Interviewer: How does a helical minibinder grip a surface where glycines offer little but backbone, and many of the side chains are polar?

Designer: That is the problem posed by this site on HicA, a toxin from Pseudomonadota. A binder has to fit closely against its strands while compensating the polar groups it takes away from water. The structures here are model-generated and the binding effects are predicted from them, so nothing is measured.

Interviewer: The target sequence is: MSKLEKLLAAIRANPKAVRFEDACRVAERLGFVHKGGQGSHRAFGRADEPDLLNFQNRGGCIPPYQARQLIRMMDKYGGEDDEVSD

The starting binder is: SKYEKMKEYYEKANEKLDKLEEVIDGISKKEALGMINDAVMNATGGDPENIKIAIKKYEKLEKKASSLSKKELIEEMRKLLKEALEEEKNQ

Computed backbone of the complex, before any changes:
């Protein structure tokens, strides 16, 4: 498995241990664009998606509910024209 | 205008909070905080200035959350967003 594929699998397996930097990177790989942020927060949006991804950096990880929202977006947009291997 | 966009945001955020209020008795306080954050963030429509307001006000709410009931969390969030709107009106 590629490094990206391993990361996606790890996020799905344990949403309680998703690192903030990894969440941001995956959001960008799903076509989300940074829309704004302040302090420990970053918000990402995607054209044609009404919901944002919002990540809080809590000691290097994001809250599990934000990880679950990221997983929903992985299900929805993962597998479009993006290259998901390395 | 900035005020008009913020007023529209405030109104949309309150609509989403109204819906959350209907289900809040059936969820934990931790879940309620997360749903409040989602509601006010999604109401921004991706507008950078309203995102800053949402984040700032949610952080204030989160710091107070241990002293508030679930229903008080929603009312406090409405109050915090209204303060931002009134500050903009007075500029």
């Amino acid at each position: 498995m590629s490094k990206l594929e391993k990361l996606l699998a790890a996020i799905r397996a344990n949403p309680k241990a998703v690192r903030f930097e990894d969440a941001c990177r995956v959001a960008e790989r799903l076509g989300f664009v940074h829309k704004g942020g302040q302090g420990s927060h970053r918000a990402f949006g995607r054209a044609d998606e009404p919901d944002l991804l919002n990540f809080q950096n809590r000691g290097g990880c994001i809250p599990p509910y934000q990880a679950r929202q990221l997983i929903r977006m992985m299900d929805k947009y993962g597998g479009e024209d993006d290259e998901v291997s390395d | 205008s900035k005020y008009e966009k913020m007023k529209e945001y405030y109104e949309k955020a309150n609509e989403k909070l109204d819906k959350l209020e209907e289900v809040i008795d059936g969820i934990s306080k931790k879940e309620a905080l997360g749903m409040i954050n989602d509601a006010v963030m999604n109401a921004t429509g991706g507008d950078p200035e309203n995102i800053k307001i949402a984040i700032k006000k949610y952080e204030k709410l989160e710091k107070k959350a241990s002293s508030l009931s679930k229903k008080e969390l929603i009312e406090e969030m409405r109050k915090l967003l209204k303060e931002a709107l009134e500050e903009e009106k007075n500029q």

What does N42Y do, in the binder's second helix?

Designer: The variant is predicted to bind far more weakly than its parent, the best design so far. N42 hydrogen-bonds to target D51 and the backbone of target L52. Tyrosine yields no reliable pose, perhaps because it overshoots those partners.

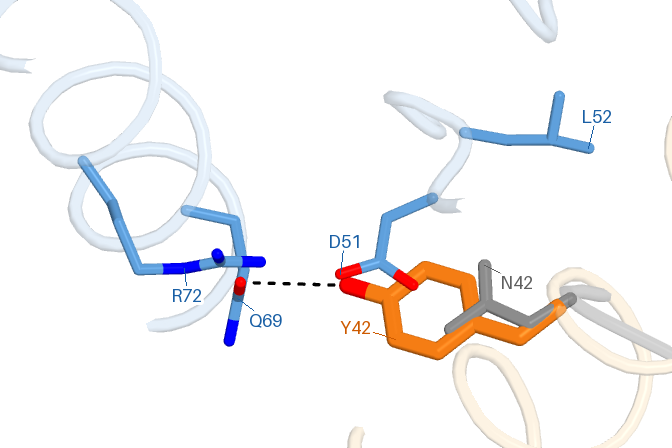
Binder replacement N42Y near target D51, L52, Q69 and R72, with the old side chain gray, the new one orange and target residues blue. These views use one predicted model apiece and draw its polar contacts as dashes; the text counts only contacts that most of the models share.

Interviewer: And N42W?

Designer: It also ranks far lower. Its placement is uncertain, but both results suggest that a bulky ring cannot stand in for the small amide beside target D51 and L52. N42 stays.

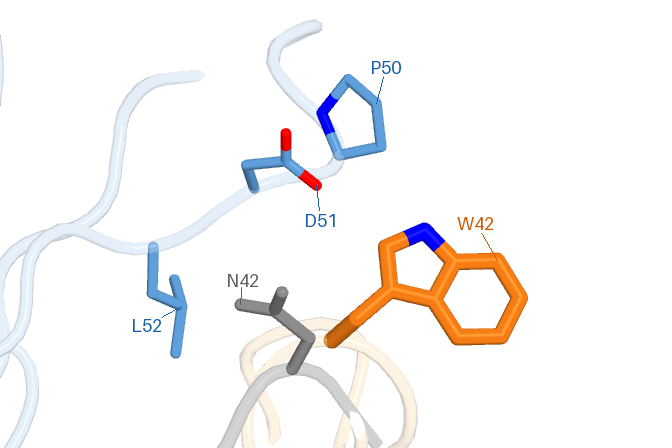
N42W beside target P50, D51 and L52.

Interviewer: What about M41A, next door?

Designer: The predicted effect is negative. Methionine rests against target N54, whereas alanine only grazes it and target L52. Binder I55 also loses contact with target G37. The longer side chain seems to fill useful space, and it remains.

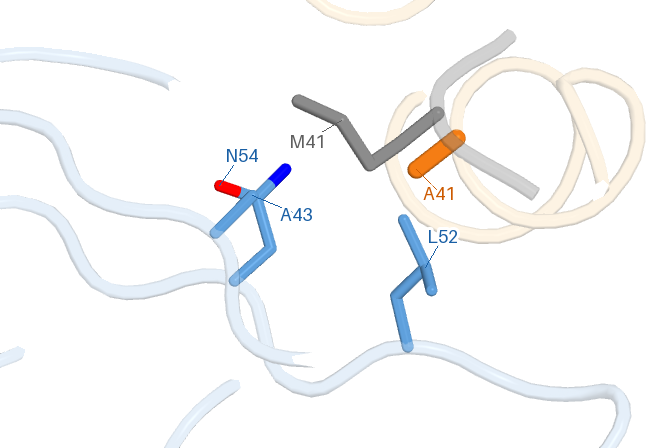
M41A with target A43, L52 and N54.

Interviewer: How does E59Y fare, in the third helix?

Designer: It is predicted to bind worse. Glutamate both touches and hydrogen-bonds to target H41. Tyrosine keeps the contact without the bond, which probably accounts for the loss, so the parent stands.

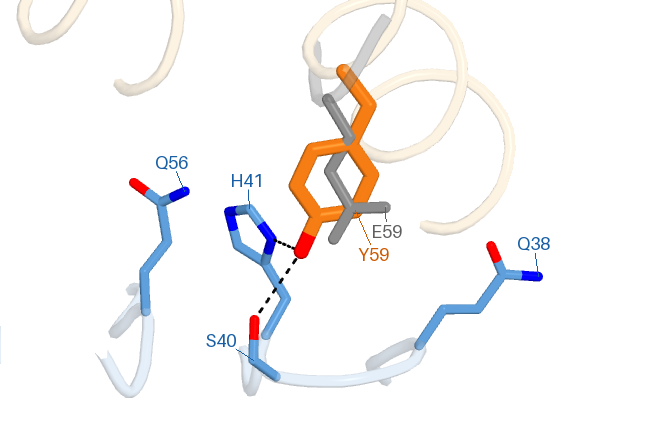
E59Y with target Q38, S40, H41 and Q56.

Interviewer: And I55K, on the same helix?

Designer: That variant ranks far lower. Isoleucine lies against target G37 and H41, and with lysine the complex cannot be modelled confidently. Burying a charge there may be costly.

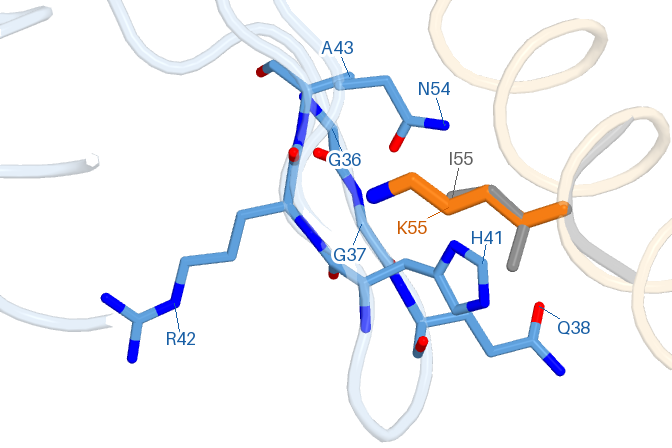
I55K laid onto the parent's pose, near target G36, G37, Q38 and H41.

Interviewer: What happens with I55S?

Designer: It is predicted to bind more weakly. Serine still meets target G37 and H41, and adds contact with target Q38, including a backbone hydrogen bond. That apparently does not make up for isoleucine's larger nonpolar surface, so I55 is kept.

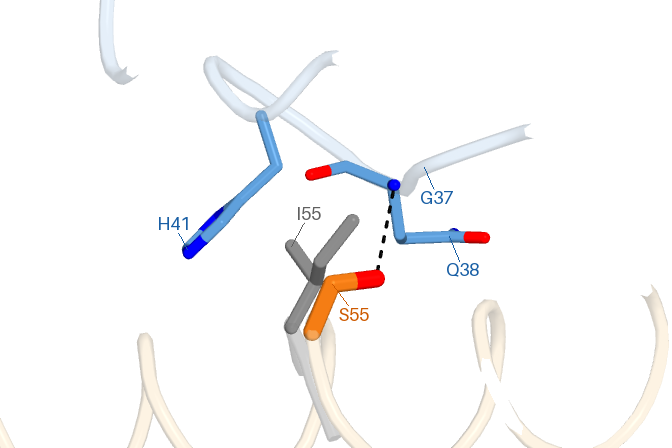
I55S with target G37, Q38 and H41.

Interviewer: Back on the second helix, what does N37Y do?

Designer: This variant is predicted to bind far more tightly and becomes the parent. Asparagine hydrogen-bonds to target N54 and Y65. Tyrosine instead bonds to target H41 and lies against H41, N54 and Q56. A broad ring with a polar tip plausibly suits this strand surface.

Elsewhere, binder N42 gains a hydrogen bond to target N54, while binder I51 loses contact with target L52 and binder E62 loses its bond to target Q56.

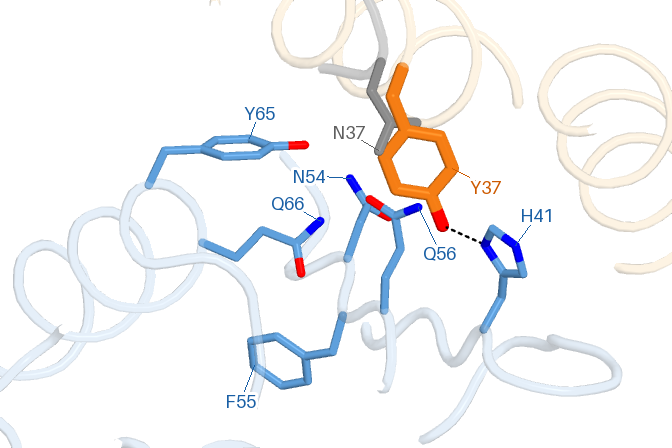
N37Y among target H41, N54, Q56 and Y65.

Interviewer: What about T44S, further along that helix?

Designer: The ranking is essentially unchanged, and the parent keeps threonine. Either residue only brushes target L52, so the extra methyl group appears to matter little.

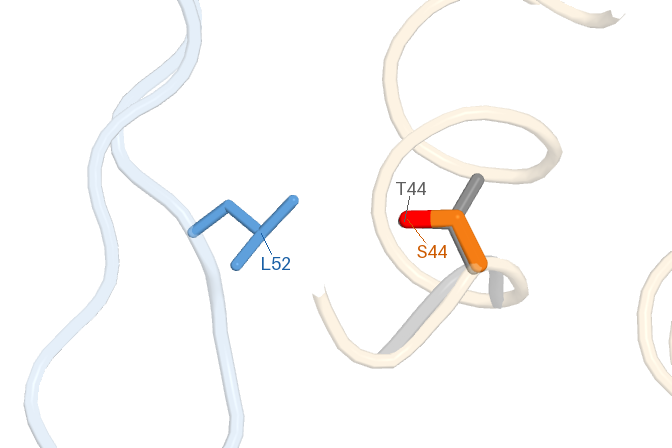
T44S beside target L52.

Interviewer: And I51Y, in the third helix?

Designer: The predicted effect is strongly negative. Isoleucine fits against target K35, G36 and A43. Tyrosine trades the K35 contact for target G37 and hydrogen-bonds to the backbones of G36 and A43. Binder D38 gains a bond to target N54, but binder I55 loses contact with target G37. The ring may disturb the fit more than the added bonds can repay.

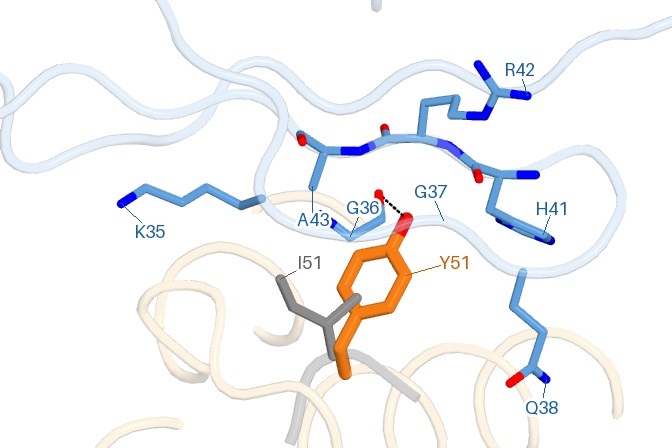
I51Y with target K35, G36, G37 and A43.

Interviewer: How does I55Y compare with the parent?

Designer: It is predicted to bind far worse. Here I55 contacts target G37, Q38 and H41, while the variant has no dependable pose. Together with lysine and serine, this suggests a preference for a medium-sized nonpolar side chain. Both isoleucines stay.

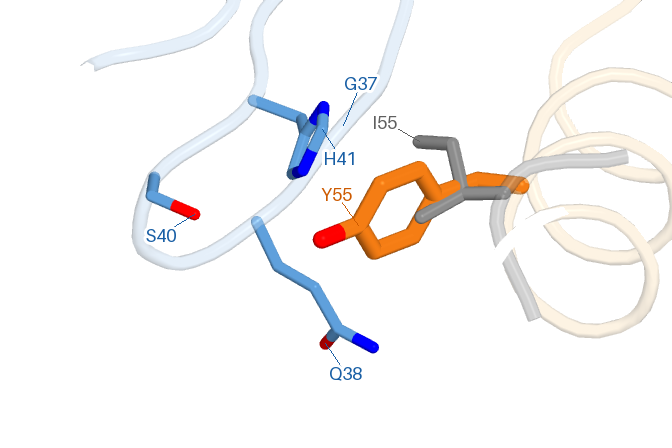
I55Y near target G37, Q38, S40 and H41.

Interviewer: What does K12R do, in the first helix?

Designer: It ranks higher and is carried forward. Neither lysine nor arginine touches the target consistently. Elsewhere, binder M35 and D38 gain contact with target Y65, and D38 gains a hydrogen bond to target N54. The benefit may be indirect, but the contacts do not show how arginine causes it.

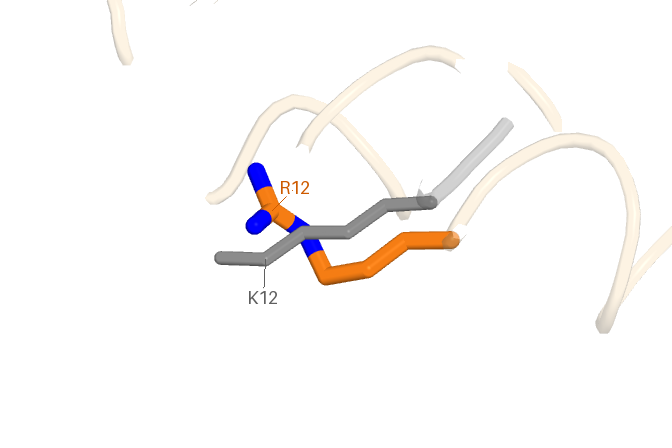
K12R, with no target residue close enough to be drawn.

Interviewer: And K16R, a turn along?

Designer: The predicted effect is about neutral, so K16 remains. Lysine scarcely reaches target D51, whereas arginine forms a salt bridge with it. The attraction may be offset by the cost of drawing both charges out of water.

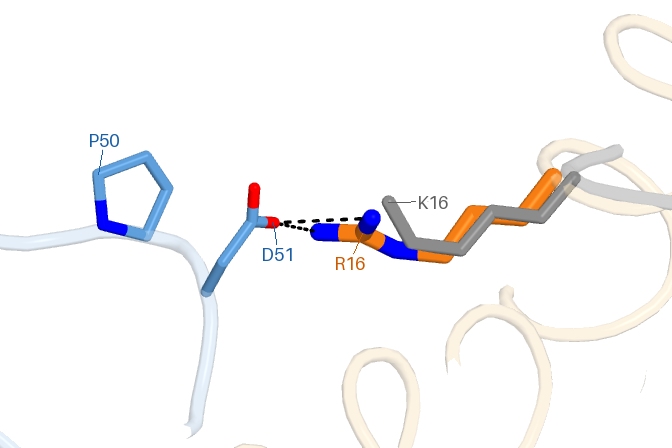
K16R near target P50 and D51.

Interviewer: What happens with Y37F?

Designer: Predicted binding is weaker, and tyrosine stays. Phenylalanine preserves the contacts with target H41, N54 and Q56 but cannot hydrogen-bond to H41, which suggests the hydroxyl matters.

Other contacts shift too. Binder N42 loses its bond to target D51, and binder I55 loses contact with target G37 and Q38. New hydrogen bonds from the backbone of binder K30 to target R58, and from binder Y58 to target Q56, apparently do not compensate.

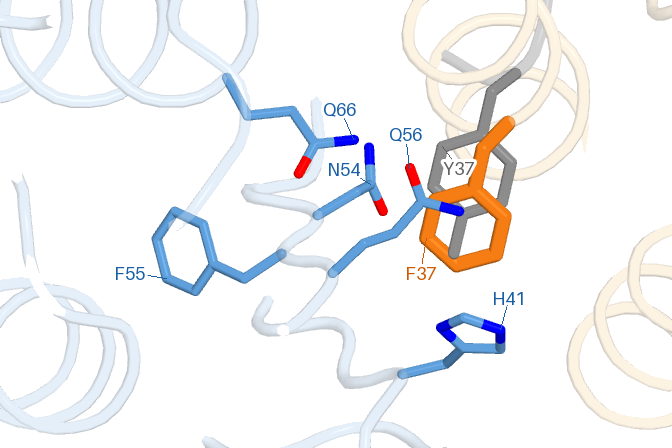
Y37F with target H41, N54, F55 and Q56.

Interviewer: And E62W, in the third helix?

Designer: That one ranks lower and is dropped. Glutamate forms a salt bridge with target R58, while tryptophan simply leans against it. Charge pairing seems more useful here than aromatic contact.

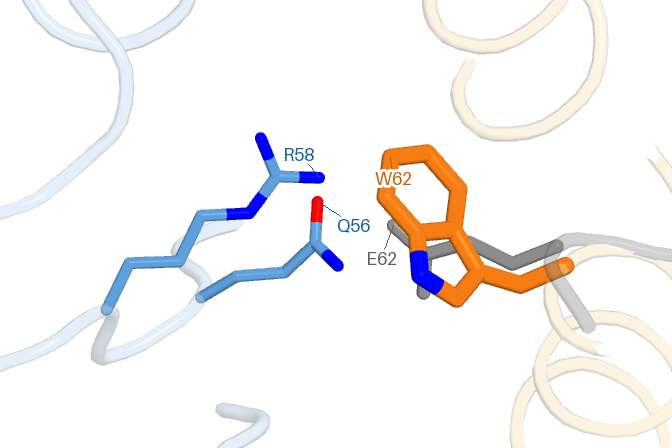
E62W beside target Q56 and R58.

Interviewer: What about G34D, in the second helix?

Designer: It is predicted to bind better, making it the new parent. Glycine hardly meets target Y65, but aspartate sits against it, although binder Y37 loses contact with target N54. The added surface may help, as may replacing a flexible glycine within a helix. Nothing isolates a role for the charge.

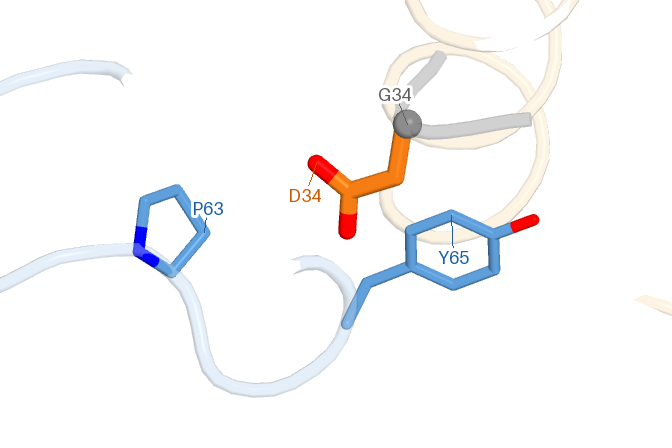
G34D near target P63 and Y65.

Interviewer: How does I51N fare?

Designer: It ranks far lower, so isoleucine is retained. In this parent I51 rests on target K35 and G36, and the asparagine variant cannot be placed with confidence. Given the tyrosine result, both size and nonpolar character probably matter.

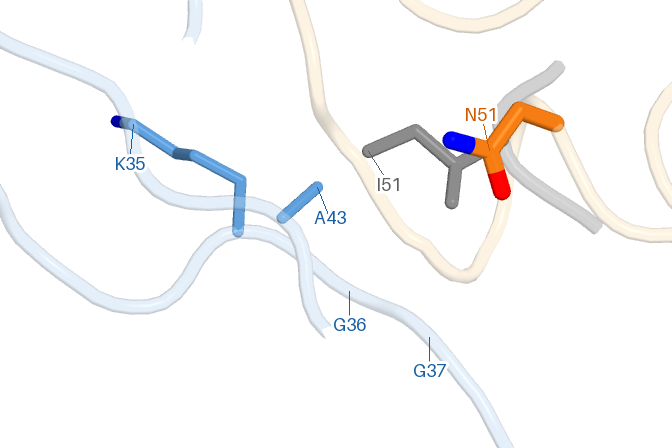
I51N laid onto the parent's pose, near target K35, G36, G37 and A43.

Interviewer: Which design ranks highest overall?

Designer: The one combining K12R, G34D and N37Y. It is predicted to bind far more tightly than the starting binder, and its interface is modelled with confidence. Its sequence is: SKYEKMKEYYERANEKLDKLEEVIDGISKKEALDMIYDAVMNATGGDPENIKIAIKKYEKLEKKASSLSKKELIEEMRKLLKEALEEEKNQ

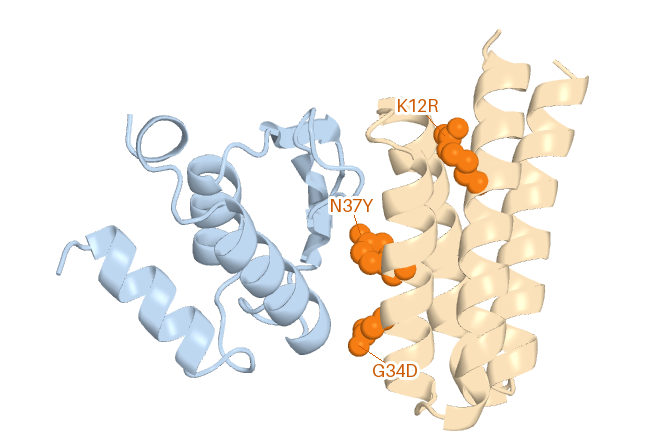
The whole final complex, with the target pale blue, the binder pale orange and the side chains that differ from the start as orange spheres.

Interviewer: So what does HicA want from a binder?

Designer: On the binder's second helix, the predictions favor tyrosine at 37, with its ring against target H41 and Q56 and its hydroxyl bonded to H41. They favor a small amide at 42, bonding to target N54 and the L52 backbone, and methionine over alanine at 41. Binder D34, M35 and D38 gather around target Y65, though only position 34 is compared directly.

On the third helix, they favor isoleucines at 51 and 55 against the target's glycine-containing stretch from K35 to Q38, and glutamates at 59 and 62 to pair with target H41 and R58. Away from the interface, they prefer arginine at binder position 12, for unclear reasons.

They disfavor large aromatics at binder positions 42, 51, 55, 59 and 62, and polar or charged substitutes for the isoleucines. An extra hydrogen bond or salt bridge does not by itself improve predicted binding, and the side chain's fit appears to matter as well.